Scientist: The target is 5-carboxymethyl-2-hydroxymuconate delta-isomerase from Hyphomicrobiales, with this sequence: MPHIIIDYSRGAGEHVAIDRLTLTVHRCVRDGGLVKPSAVRTLAREATYSCVGDEHVDNHFIQIIVRMAPGRTAETKQKLLTAVLEAARAIAAPALEGGRLGLRADLYESDPDFAVQAIAFV

The starting design is a 66-residue minibinder: GPELTPEERETYRRATAELYEANMAELREYIELAREGRPIENELADWSLEELEEALAELERRAREQ

How does it sit?

Colleague: The structures, and the effect of every change, are computed predictions rather than measurements. The binder's first helix lies along the target helix bearing K79, A83 and E86. Farther along, binder N23 and E26 reach target loops around G32 and R72. The binder's connecting loop meets target L34, V35 and K36, while R62 in its second helix pairs with target D31.

Scientist: What does A15E/Y20H do?

Colleague: Computed binding goes down. In the first helix, alanine 15 touches target A83 and E86, whereas glutamate keeps only E86, plausibly an unwelcome like charge. Histidine 20 loses the tyrosine's contact with target G32. Either change could be responsible.

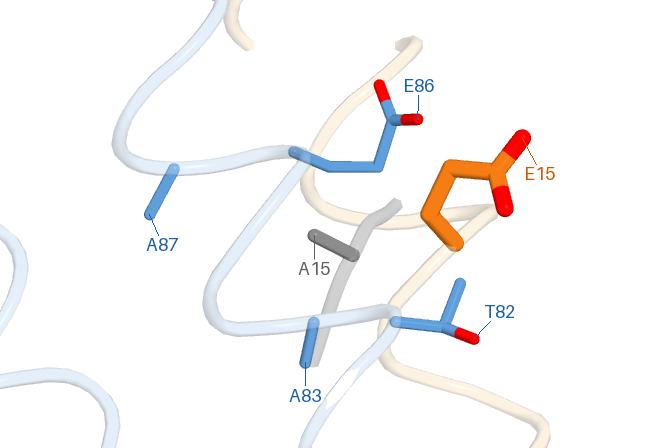
A15E near target T82, A83, E86 and A87, with the old side chain gray, the new one orange and the target's residues blue. These views use one predicted model apiece and draw its polar contacts as dashes; the description keeps to bonds found in a majority of the models.

Scientist: And A22G/E43I?

Colleague: That design is predicted to bind far worse. Binder A22 grazes target T76 and K79, and loop residue E43 rests against target A69. Glycine may weaken the first helix, but the changed binder cannot be placed reliably, so there are no new contacts to read.

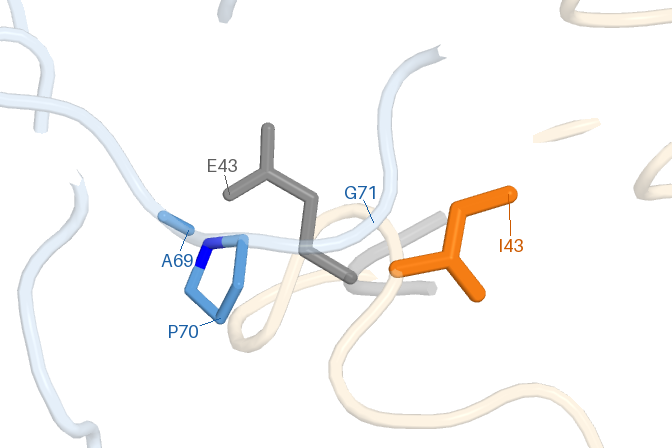
E43I beside target A69, P70 and G71.

Scientist: What about W47P/E51L?

Colleague: Computed binding falls sharply. The pair removes a loop tryptophan lying against target V35 and K36, and a second-helix salt bridge to that lysine. Losing both may loosen this edge, though the new placement is uncertain.

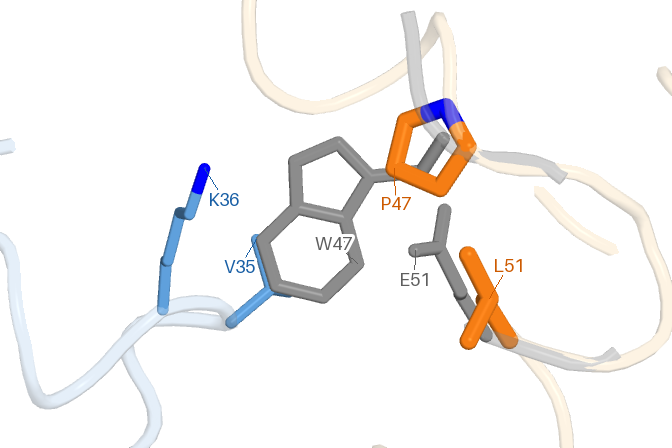
W47P/E51L with target V35 and K36.

Scientist: How does L44K/R62E fare?

Colleague: It is predicted to bind much worse, with no dependable arrangement on the target. Lysine replaces a leucine that touches target L34, and glutamate replaces the arginine paired with target D31. Charge beside a nonpolar patch and repulsion between acids are both possible causes.

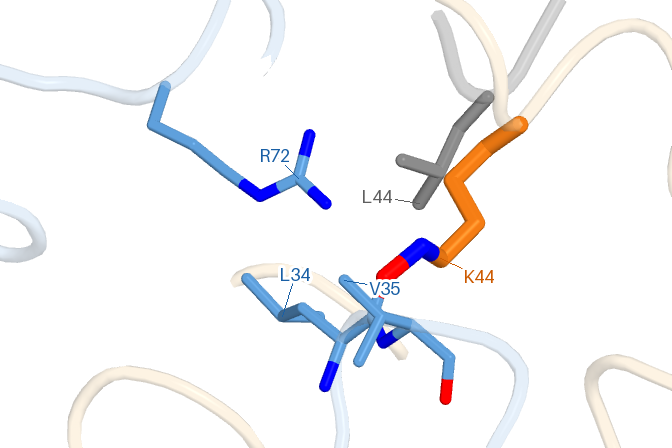
L44K near target L34, V35 and R72.

Scientist: What happens with T11I/T16M?

Colleague: Computed binding goes up, making this the incumbent, the design that later changes build on. In the first helix, isoleucine 11 keeps the threonine's contact with target E86 but loses A90. Methionine 16 brushes target C28 and A83, as threonine does, and now G32. More nonpolar surface may help, but the contacts don't clearly explain the gain.

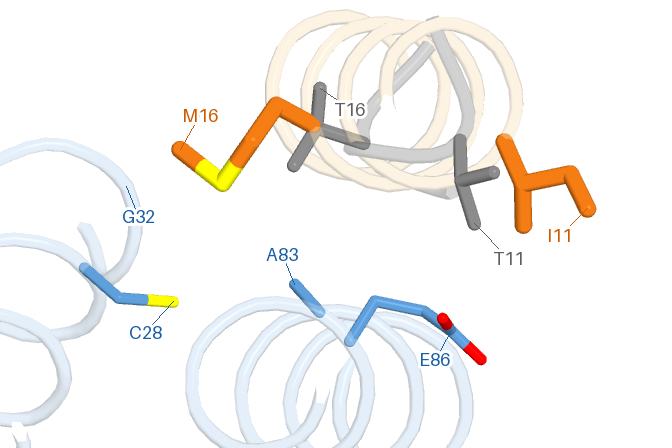
T11I/T16M near target C28, G32, A83 and E86, with the old binder laid onto the new pose.

Scientist: And L4W/E26Q?

Colleague: It is predicted to bind worse than the incumbent. Near the binder's start, tryptophan 4 meets target A90 just as leucine does. Glutamine 26 trades the glutamate's hydrogen bonds with target T73 and T76 for a bond to the G71 backbone. The two effects can't be separated.

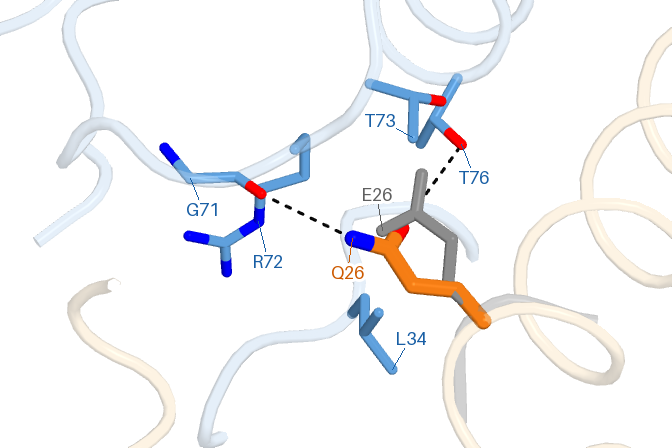
E26Q among target L34, G71, R72, T73 and T76.

Scientist: What of L4M/E26R, at the same positions?

Colleague: Computed binding drops. Methionine also keeps target A90, but arginine only skims target T73 and T76, without the hydrogen bonds. Binder N42 loses its bond to target G71 too, suggesting a disturbed fit along this loop.

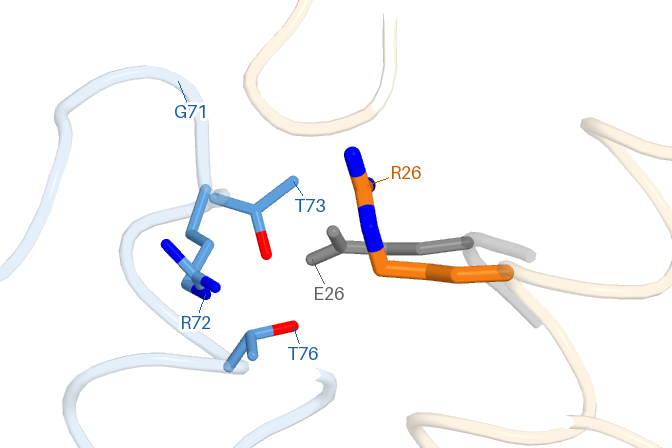
E26R beside target G71, R72, T73 and T76.

Scientist: What does L44E do alone?

Colleague: The design is predicted to bind worse. Glutamate gains a salt bridge to target R72 but gives up the leucine's contact with target L34. Binder N42 loses its hydrogen bond and binder R62 its salt bridge. Nonpolar packing seems more valuable here than a new charge pair.

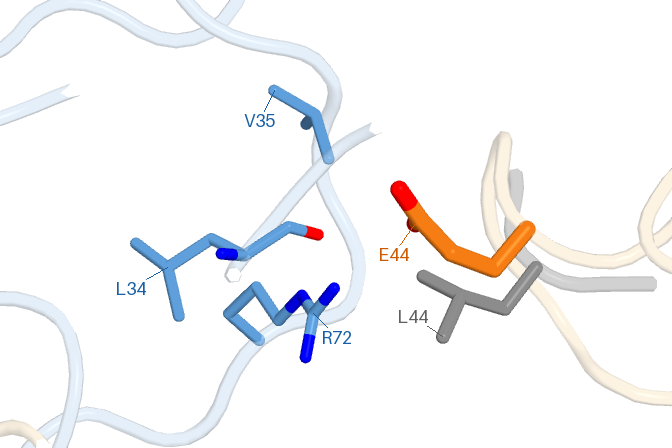
L44E with target L34, V35 and R72.

Scientist: And L19M?

Colleague: Computed binding rises, and this becomes the incumbent. Leucine, in the first helix, touches target G32, K79 and L80; methionine reaches C28, G32, L80 and A83. Its longer, flexible side chain probably fits better between these target helices. Binder Y12 and M16 also settle against target A90 and A83, respectively.

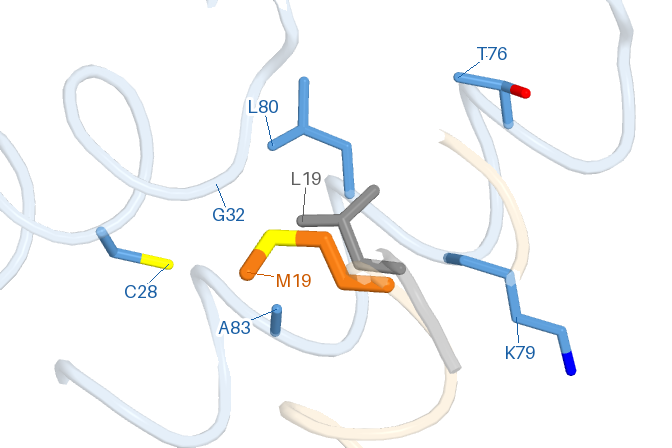
L19M among target C28, G32, K79, L80 and A83.

Scientist: How about E26A/Y30E?

Colleague: Computed binding goes down steeply. Alanine loses the salt bridge to target R72 and the hydrogen bonds to T73 and T76. A helical turn later, tyrosine 30 lightly meets target L34, G71 and R72, while glutamate finds no lasting partner. That may leave this target loop poorly held.

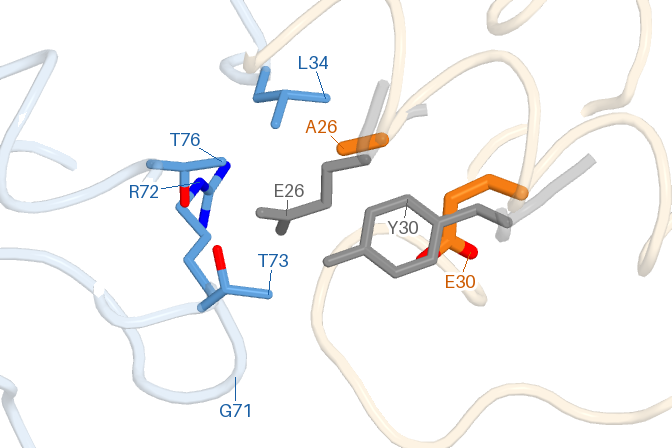
E26A/Y30E near target L34, G71, R72, T73 and T76.

Scientist: What comes of E8G/E43I?

Colleague: It is predicted to bind worse. Glycine 8 removes a like charge near target E97, but makes no stable contact and may destabilize the first helix. Isoleucine 43 keeps target A69 while losing the salt bridge that glutamate makes with target R72 in the incumbent.

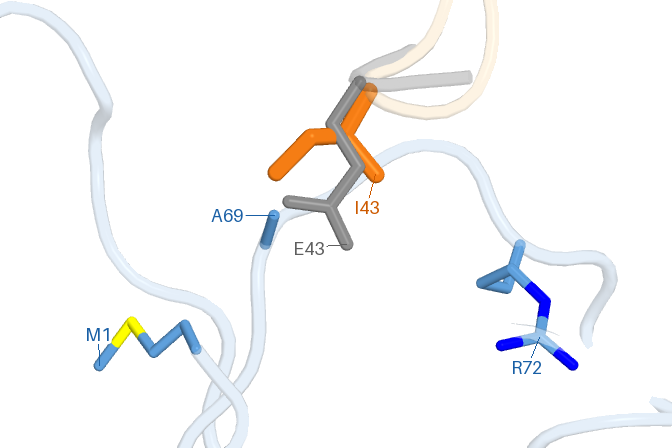
E43I with target M1, A69 and R72.

Scientist: And E18G/N23A?

Colleague: That pair is predicted to bind far worse. Glycine 18 gives up a salt bridge to target K79. Alanine 23 still touches target L34, but its methyl group cannot replace the asparagine's hydrogen bond to the G32 backbone. Both losses along the first helix may contribute.

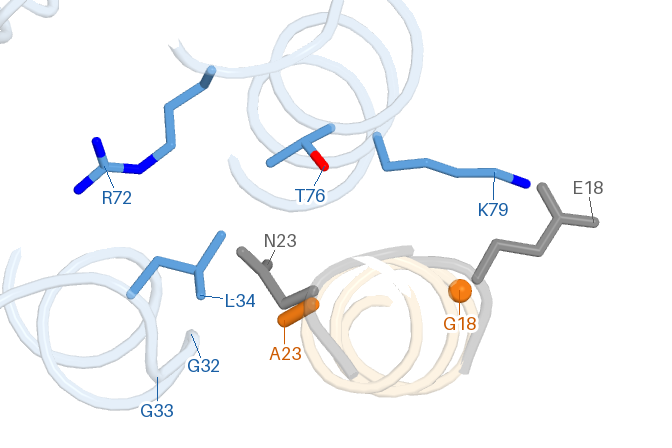
E18G/N23A near target G32, G33, L34 and K79.

Scientist: What does A15Y/R62Y give?

Colleague: A large fall in computed binding. Tyrosine 15 touches target T82 and E86, as alanine does, so its bulk adds no partners. Tyrosine 62 stays against target D31 without the arginine's salt bridge or backbone hydrogen bond. That loss is a plausible cause, though it isn't isolated.

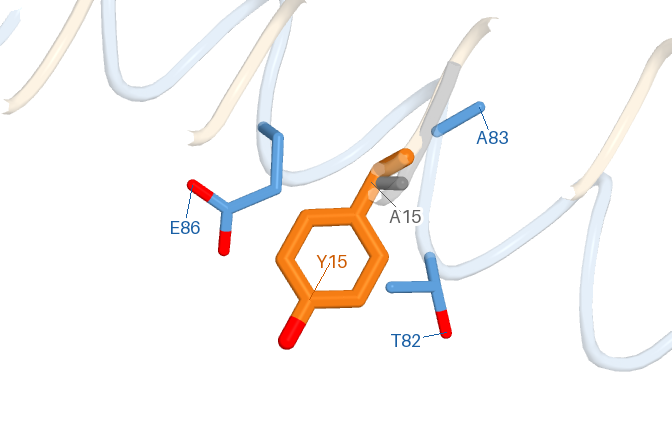
A15Y beside target T82, A83 and E86.

Scientist: How does Y30D/W47Y do?

Colleague: It is predicted to bind better and takes over as the incumbent. Aspartate 30 turns a glancing contact into a salt bridge with target R72. Tyrosine 47 keeps target K36 but lets go of V35, which binder E43 picks up, along with a hydrogen bond to the target's A69 backbone. The charge pair, the loop's new contacts or both could account for the gain.

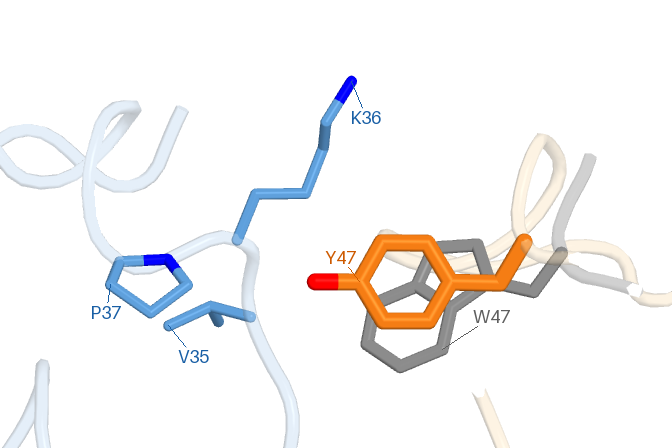
W47Y with target V35, K36 and P37.

Scientist: And P2L/N23A?

Colleague: Computed binding goes down. Leucine 2 reaches target P94, whereas the incumbent's proline has no regular partner. Alanine 23 touches target G33 and L34 but again lacks the bond to G32, and the added nonpolar contact apparently doesn't compensate.

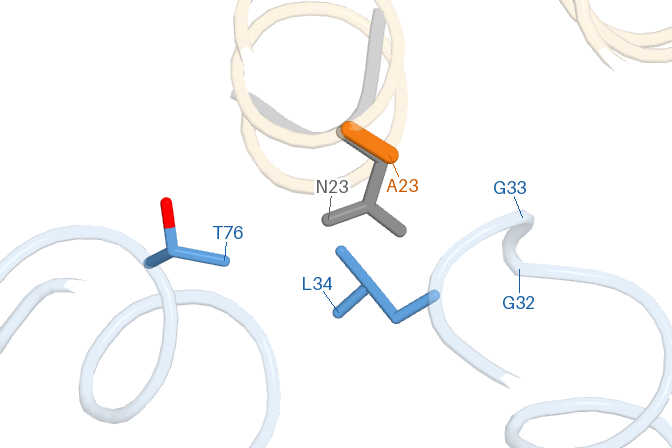
N23A near target G32, G33, L34 and T76.

Scientist: What about E3L/A15G?

Colleague: This design is predicted to bind much worse. Leucine 3 leaves the glutamate's place against target P94 and only grazes R20. Glycine 15 loses the alanine's close fit with target T82 and E86, and binder M16 loses target A83 and A87. A more flexible first helix might explain the wider loss.

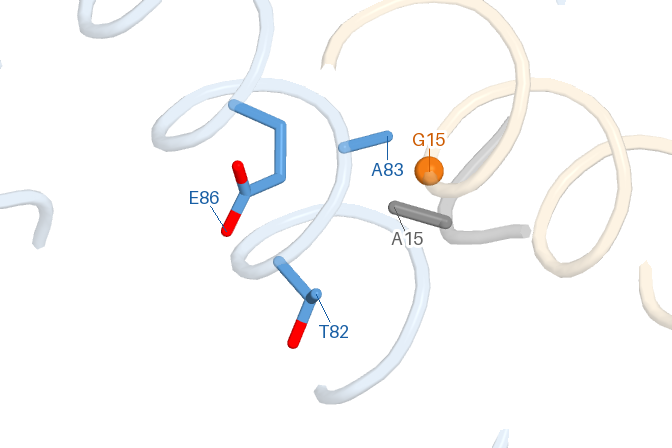
A15G beside target T82, A83 and E86.

Scientist: And P2L/E26A?

Colleague: Computed binding is essentially unchanged, and the incumbent stays. Leucine 2 gains contact with target I91, while alanine 26 drops the salt bridge to target R72 and the bonds to T73 and T76. Perhaps binder D30 now holds that arginine well enough, or the leucine offsets the loss.

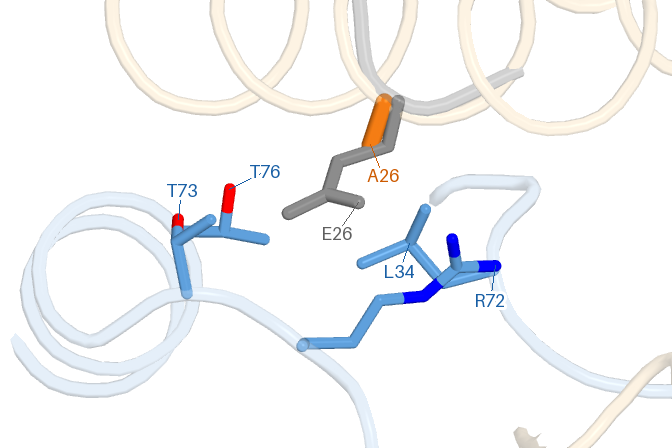
E26A with target L34, R72, T73 and T76.

Scientist: Which design is best overall?

Colleague: The one carrying T11I/T16M/L19M/Y30D/W47Y, predicted to bind far better than the start, with a confidently modelled interface. Its sequence is: GPELTPEEREIYRRAMAEMYEANMAELREDIELAREGRPIENELADYSLEELEEALAELERRAREQ

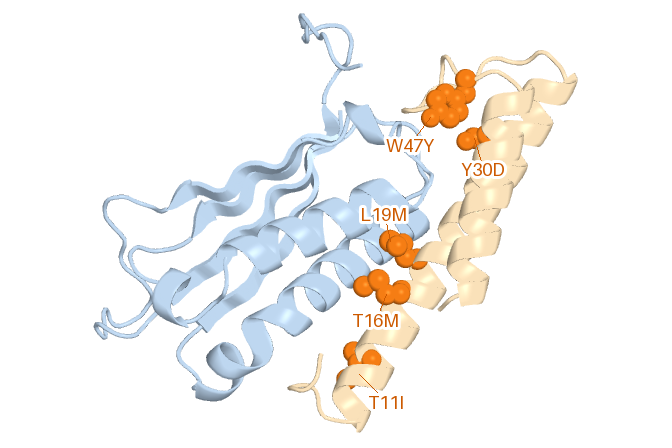
The whole final complex, target pale blue and binder pale orange, with side chains that differ from the start as orange spheres.

Scientist: What does this target want from a binder?

Colleague: The predictions favor a nonpolar helix face against target C28, L80, A83 and A87. Binder M19 is the only gain traced to a single change, with I11 and M16 supported as a pair. Alanine appears to suit binder position 15, leucine position 44 beside target L34, and an aromatic ring position 47 beside target K36.

Around that face, they favor matched polar partners: binder N23 for the target's G32 backbone, binder R62 for target D31, and an acid that reaches target R72, such as binder E26 or D30. They lean against glycine in the first helix, charge at 44, and bulk or charge at 15, though most of that evidence comes from paired changes.